# Binder mutants against an ArsR-family regulator

The target is an ArsR-family DNA-binding transcriptional regulator from Pseudomonadota.

Target sequence: MVKHDDVQLDLVFAALADGTRRRVLTQLEQGSYSVSELAQQHAMSLPGFMKHLAVLEAAGLIARSKQGRIVRCTLEAEPMQEAAQWIAHYERYWNAQLDALGRYLYHEEQTCTQANTPEKSASSAITPSVPTKSGARGPSRKR

Starting binder: SPEREEALRLVDDFADRAERILRERGNEESIRIVREIHRELREAIEQGRPSRVASAALPYVLYLVQQ

A model of the two together, with the target as the first chain:
């Protein structure tokens, strides 16, 4: 899909530039949380914390929904992975080892099978979307 | 585990190379970000849990290097 790639990439990576925002995203990988629950994990004012959430939401990395007075946040990981995959195919320094490491960090079971097949051929893929066959991690989690 | 040990080695080598390039440019802020991400990547690997945030941090470091 071709849209405003430069703007979307800038927004996603601007969101990843800050350690607090990375920690919030990591928390959300474990499930949804209310804004109050997230804010309690960080030593800052609520207005300051809401500014971070606004940046994440503008980058499309979280979704907020209201249930009465409670605002819930959930992770939207797809824009992060799409931007990373797009850049990785055009980056000069991306190689098979980094690709295997990225897959290991992303998918425990899938990278385990492929991690021992080195060489450049792994990243010469004409199919840039192979890692984005996300969502399906297999029938069950290992834990 | 052998996979975890290899992942740690790769991440350390990757971060070291990224810092070296950024140091040649004098980009102190990007070096700070890379060091922070390096620690976070090691933590994720040592915990043994998949992380989409950690996975995306690798190409982001390369984006910083390319700037």
């Amino acid at each position: 899909m071709v849209k405003h790639d430069d703007v979307q990439l800038d927004l996603v990576f601007a969101a990843l530039a800050d350690g607090t925002r990375r920690r919030v995203l990591t928390q959300l990988e474990q499930g949804s949380y209310s804004v109050s629950e997230l804010a309690q994990q960080h030593a800052m004012s609520l207005p300051g914390f809401m500014k971070h959430l606004a940046v994440l939401e503008a980058a499309g990395l979280i979704a907020r929904s209201k249930q009465g007075r409670i605002v819930r946040c959930t992770l939207e990981a797809e824009p992060m992975q799409e931007a990373a995959q797009w850049i990785a195919h055009y980056e000069r320094y991306w190689n098979a080892q980094l690709d295997a490491l990225g897959r290991y960090l992303y998918h425990e079971e899938q990278t385990c099978t492929q991690a021992n097949t080195p060489e450049k051929s792994a990243s010469s893929a004409i199919t840039p979307s192979v890692p984005t066959k996300s969502g399906a991690r297999g029938p069950s989690r290992k834990r | 585990s052998p996979e975890r040990e290899e992942a740690l080695r790769l991440v350390d080598d990757f971060a070291d190379r990224a810092e070296r390039i950024l140091r040649e440019r004098g980009n102190e802020e990007s070096i700070r970000i890379v060091r922070e991400i390096h620690r976070e990547l090691r933590e994720a690997i040592e915990q043994g849990r998949p992380s989409r945030v950690a996975s995306a941090a690798l190409p982001y470091v390369l984006y910083l290097v390319q700037q």

All structures and binding effects here are computed predictions, and none has been measured.

## Contacts along the binder's helices

The first mutant, E3D/A7T/F14L, changes helix 1 of the starting binder, the initial incumbent. E3 grazes target Y104, A7 rests against it, and F14 meets target L98. When these mutations are applied, contact with the target should weaken sharply. No reliable pose emerges. Crowding at position 7 or lost bulk at 14 could be responsible.

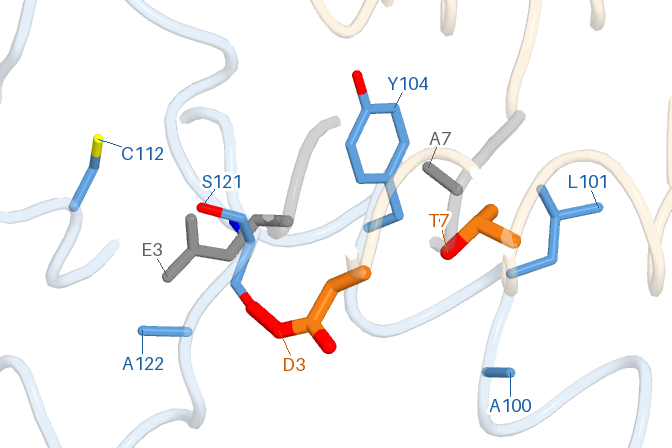
A7T and E3D near target L101 and Y104, with old side chains gray, new ones orange and target residues blue. These views use one predicted model apiece and draw its polar contacts as dashes; the text goes by what most predictions agree on, which may be fewer bonds.

In I21V/I33M/Y60D, I21 has no lasting contact, I33 brushes target A17 and R22, and Y60 in helix 3 covers target F13, L16 and A17. Once these mutations are in the sequence, predicted affinity is much lower, and the binder's placement is uncertain. The likeliest cause is aspartate's charge on a nonpolar patch.

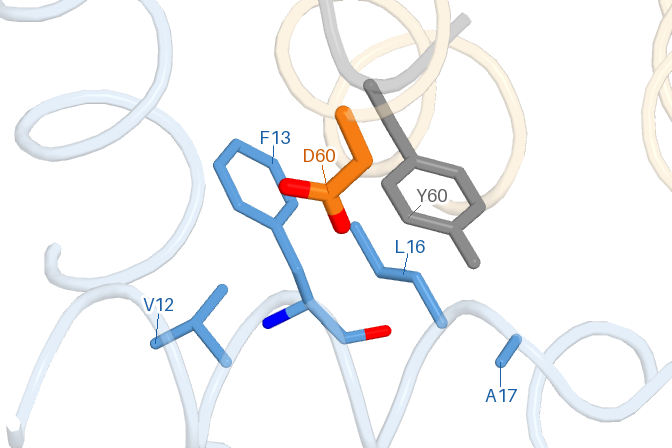
Y60D, overlaid on the incumbent's pose, with target F13, L16 and A17.

F14M/E40Y/S55G alters F14 beside target L98, E40 in its salt bridge to target R22, and S55 against target L105 and Y106. With these in place, the binder is predicted to underperform the incumbent. The model cannot place it confidently. Tyrosine cannot keep the charge pair, and glycine tends to destabilize helices, so either may contribute.

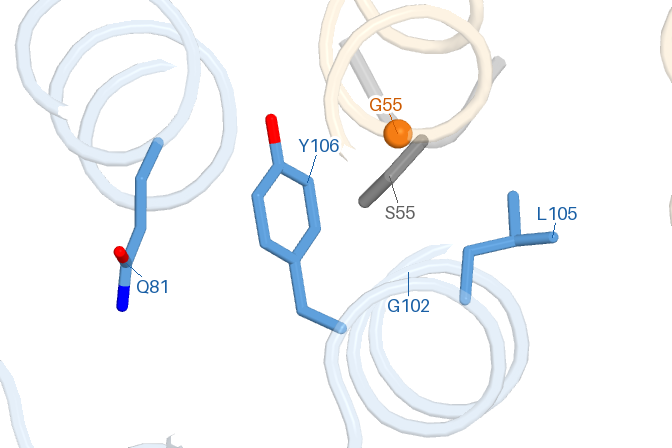
S55G with target G102, L105 and Y106.

F14V/L58K/Y63F again replaces the partner of target L98, along with L58, which touches target L101 and L105, and Y63, which touches target F13. It leaves the binder's predicted hold far looser than the incumbent's, with no dependable pose. Burying lysine among leucines is probably costly. Every F14 replacement loses, but always alongside other mutations, so the ring's importance is unproven.

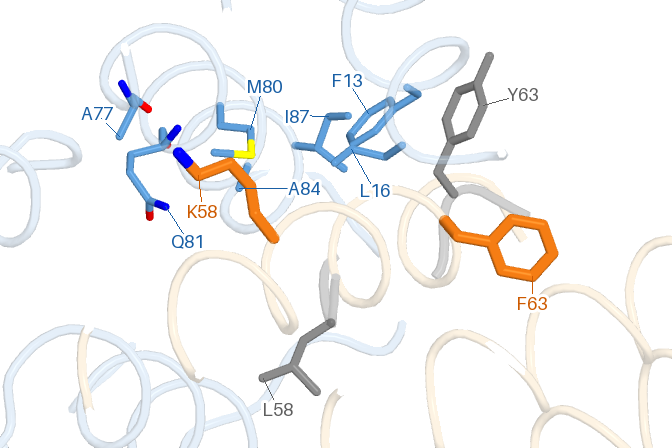
L58K and Y63F, overlaid on the incumbent's pose, with target F13, M80 and I87.

## Helix 3 and the target's G102 region

S55Q/Y60V/Q66H lies entirely in helix 3. S55 sits against target L105 and Y106, Y60 covers the target's F13 patch, and Q66 has no steady partner. What this does, basically, is boost predicted binding, and the mutant becomes the incumbent. Q55 reaches target A84, G102 and Y106 and hydrogen bonds to the G102 backbone. V60 keeps the tyrosine's partners, and H66 meets target Y90. The added reach at 55 and 66 plausibly helps, though neither is isolated.

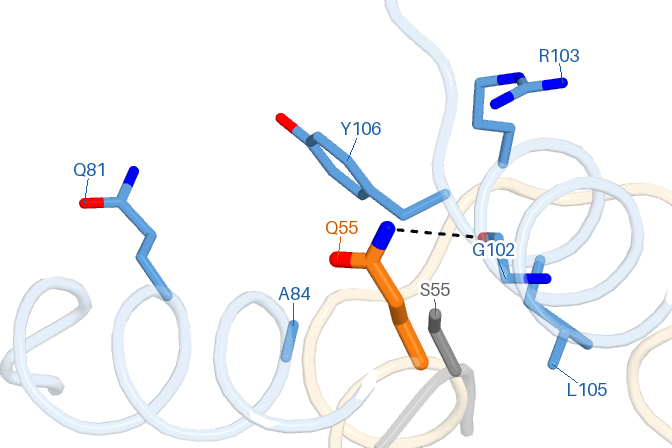
S55Q with target A84, G102, L105 and Y106.

E6V/A54P/Q55H changes E6, which has no regular contact, A54, which skims target L105, and Q55 with its bond to target G102. When it is applied, contact should weaken greatly. No convincing pose is found. Proline may distort helix 3, and histidine may not reproduce glutamine's hydrogen bond.

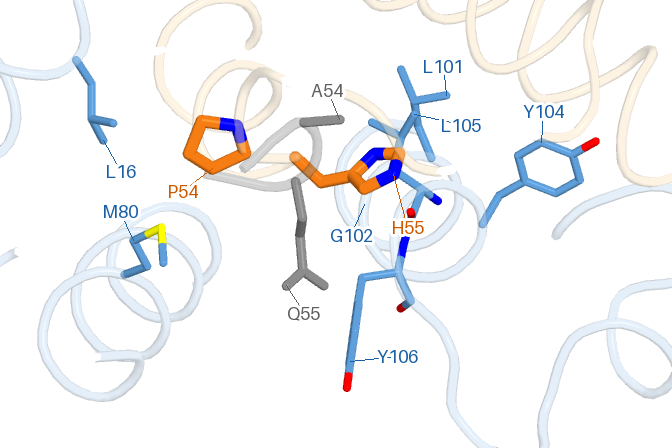
Q55H and A54P, overlaid on the incumbent's pose, with target G102, L105 and Y106.

## Around the target's R22

E36H alone replaces a helix 2 glutamate that forms a salt bridge with target R22. Once it is in the sequence, affinity is expected to be far lower. The pose becomes uncertain, most likely because histidine supplies no negative charge for the arginine.

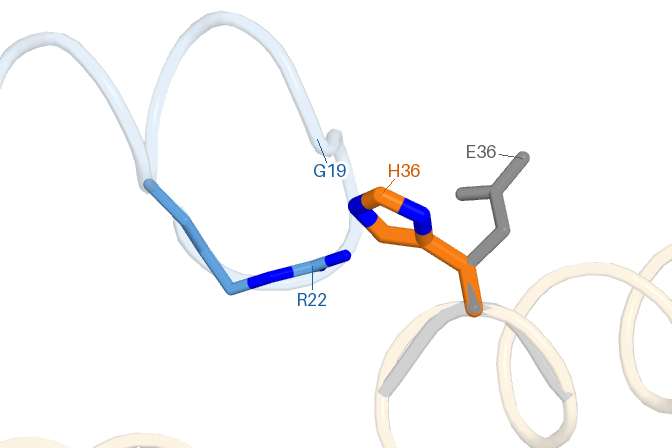
E36H, overlaid on the incumbent's pose, with target G19 and R22.

In L10Y/I37Y/A44G, L10 lies against target Q97 and L101, I37 against target R22, and A44 just reaches target L105. With these mutations in place, the binder is predicted to fall far short of the incumbent. It has no trustworthy pose. The tyrosines may be too bulky for their sites, and glycine may loosen helix 2.

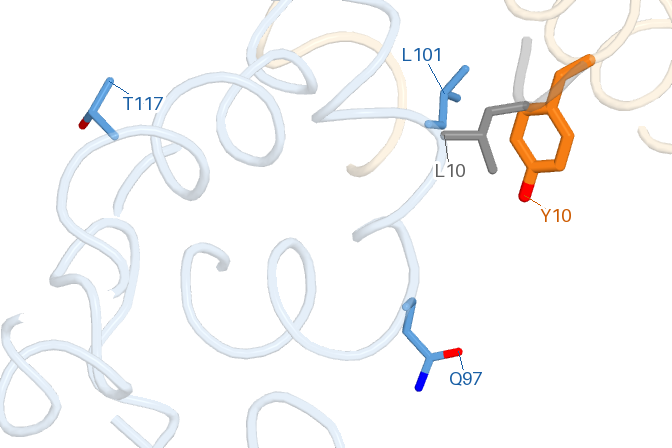
L10Y with target Q97 and L101.

E36R reverses the charge of the glutamate paired with target R22. It leaves the modelled hold much looser than the incumbent's. R36 only grazes target A17, and the binder shifts, losing the contacts of L10 with target Q97, L41 with target L105 and P50 with target Y106. Since histidine also loses here, the missing negative charge is the simplest explanation, perhaps compounded by repulsion.

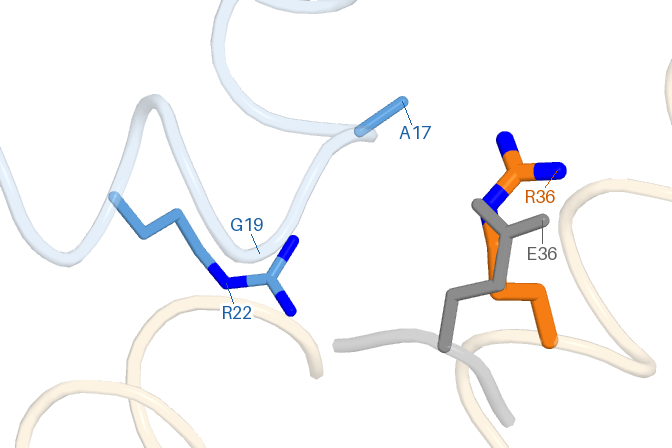
E36R with target A17, G19 and R22.

A57H enlarges a helix 3 alanine that makes only glancing contact with target R22. What it does is reduce predicted binding severely, leaving no credible pose. This mutation stands alone, and it suggests there is little room for a ring here, even though alanine contributes little contact.

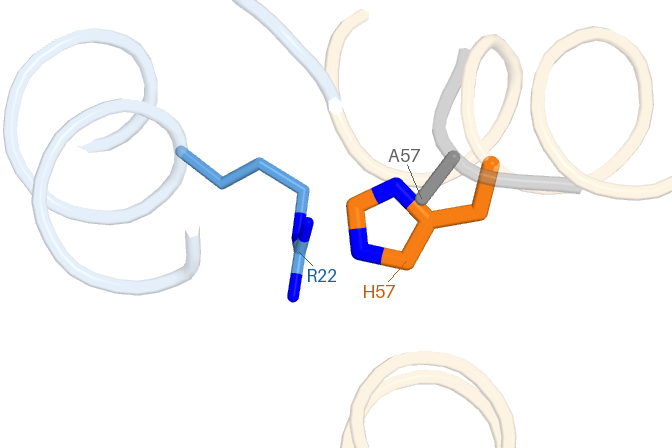
A57H beside target R22.

## The start of helix 3 and the target's E29

R52I replaces a well-connected arginine. R52 touches target A77, Q81 and Y106, hydrogen bonds to Y106, forms a salt bridge with target E108, and bonds through its backbone to target E29. When R52I is applied, contact with the target should strengthen, and this mutant takes over as incumbent. I52 keeps the backbone bond and nestles against target E29, M80, Q81 and Y106, while binder V65 gains target W94. Compact nonpolar packing appears to be worth more here than arginine's polar bonds.

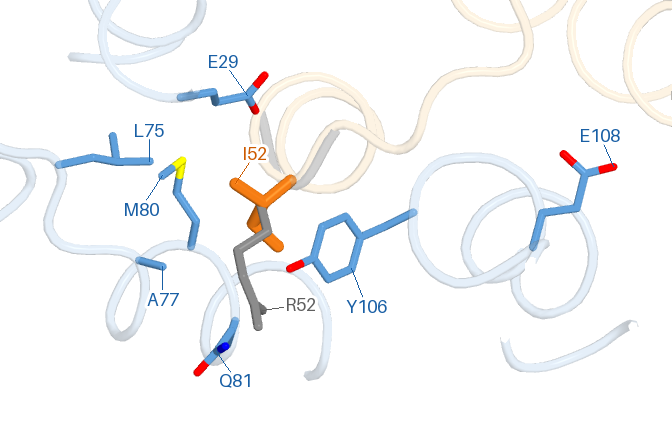
R52I with target E29, M80, Q81, Y106 and E108.

In R4V/I37V/V53T, R4 brushes target Y104 and I37 leans on target R22. V53 sits among target R22, L25, E29 and M80, its backbone bonded to E29. Once these mutations are in, predicted affinity is much lower. V4 has no steady contact and V37 scarcely reaches R22. T53 adds a hydrogen bond to E29 but loses L25 and M80, so the new bond may not repay the lost nonpolar packing.

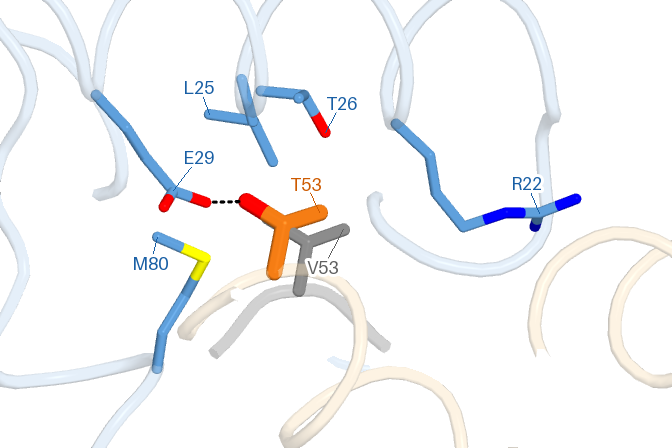
V53T with target R22, L25, E29 and M80.

E40R/I45D/A56Q changes E40, paired with target R22, I45, against target Y104 and L105, and A56, against target M80. With it in place, the binder is expected to trail the incumbent badly. No pose is well supported. Arginine facing arginine, aspartate on a hydrophobic surface and crowding at M80 are all plausible causes.

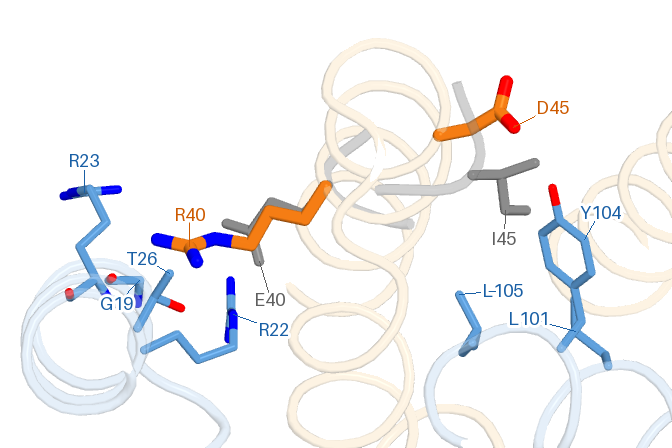
E40R and I45D, overlaid on the incumbent's pose, with target R22, Y104 and L105.

A7E/A18E/V53I replaces A7 against target Y104, A18 at the edge of target W94, and V53 in the pocket by target L25 and M80. It leaves the computed hold far looser, and the binder's position unresolved. The glutamates may sit poorly beside aromatic rings, or isoleucine may overfill the pocket.

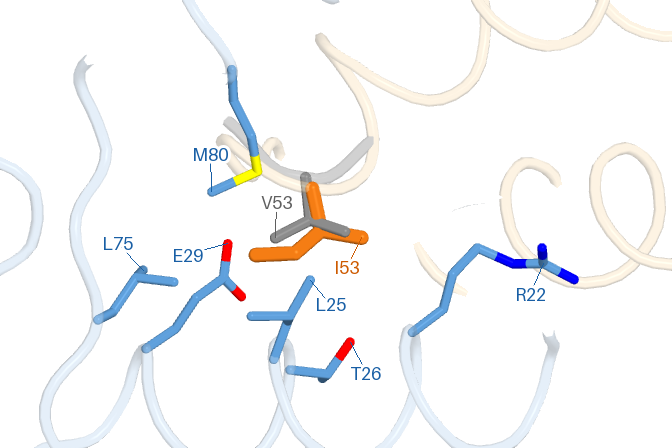
V53I with target R22, L25, E29 and M80.

## The binder's loop and the target's F13

In R9A/P50L/P59A, R9 has no stable contact, P50 in the loop before helix 3 touches target Y106, and P59 touches target F13, A83 and I87. What this does is increase predicted binding, making it the new incumbent. A9 stays off the interface, L50 reaches target H107 as well as Y106, and A59 keeps only F13. Leucine's reach may help, as may removing a proline from within helix 3, but the contacts do not settle which.

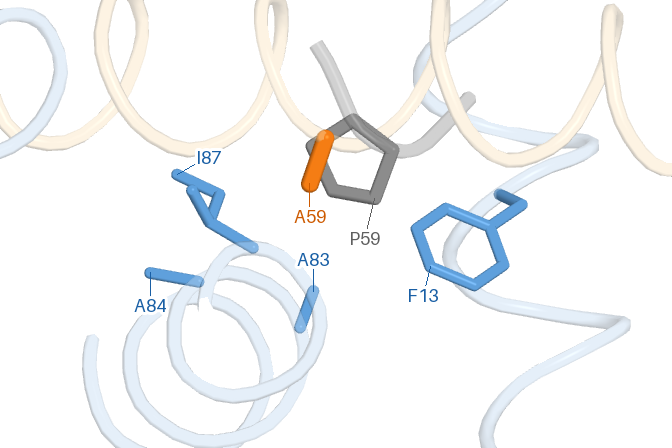
P59A with target F13, A83 and I87.

L10H/I21Y/S51F changes L10, against target Q97 and L101, and I21, now against target W94. It also replaces S51, which hydrogen bonds to target E29 and pairs backbone to backbone with target L105. When it is applied, contact should weaken markedly. The pose shifts, H10 and Y21 make no steady contact, and F51 merely rests on E29. Losing both the loop's bonds and helix 1 packing probably explains the drop.

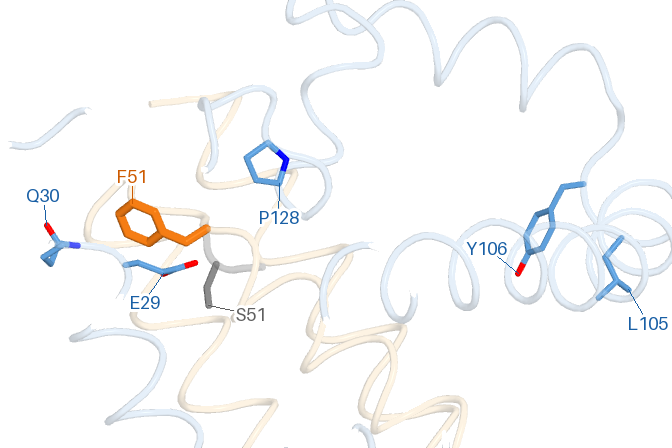
S51F with target E29, L105 and Y106.

S51T/A59L/Y63V alters the same serine, bonded to target E29 and L105, along with A59 and Y63, which both touch target F13. Y63 also hydrogen bonds to target D10. Once these mutations are in, expected affinity is far lower. The binder moves: T51 touches E29 without serine's bonds, L59 meets target I87 instead of F13, and V63 keeps F13 but loses D10. Extra bulk at 51 or 59 may displace helix 3.

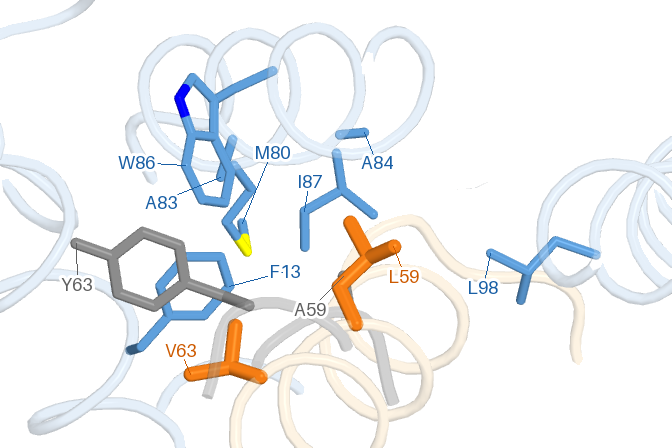
A59L and Y63V with target F13, W86 and I87.

## What the target wants

The best design carries R9A/P50L/R52I/S55Q/P59A/Y60V/Q66H. It has a confidently modelled interface and is predicted to bind far better than the starting binder.

Final binder: SPEREEALALVDDFADRAERILRERGNEESIRIVREIHRELREAIEQGRLSIVAQAALAVVLYLVHQ

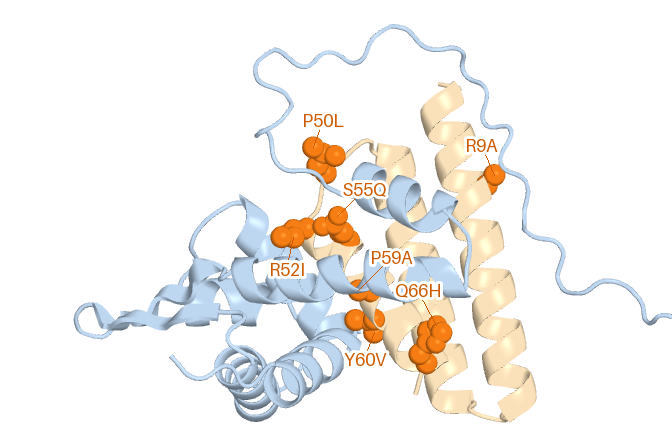
The final complex, with the target pale blue, the binder pale orange and side chains that differ from the start as orange spheres.

The predictions favor a largely hydrophobic interface. Binder A7, L10, V11, F14, L41, I45, L58 and L62 cover the target surface formed by W94, L98, L101, Y104 and L105. Binder L50, I52 and V53 supply aliphatic packing around target Y106, M80 and L25, while A59, V60 and Y63 meet target F13. Position 60 does not appear to need a ring.

The favored polar contacts are specific: E36 and E40 facing target R22, S51 bonding to target E29 and the L105 backbone, and Q55 reaching the target G102 backbone. Binder Y63 bonds to target D10, and H66 to target W94.

Single mutations give the firmest guidance: keep an acid at binder position 36, keep 57 small, and prefer isoleucine to arginine at 52. More tentatively, the combined mutants argue against charges at 7, 45, 58 or 60, extra bulk at 10, 51, 56 or 59, departures from valine at 53, and new glycines or prolines within the helices.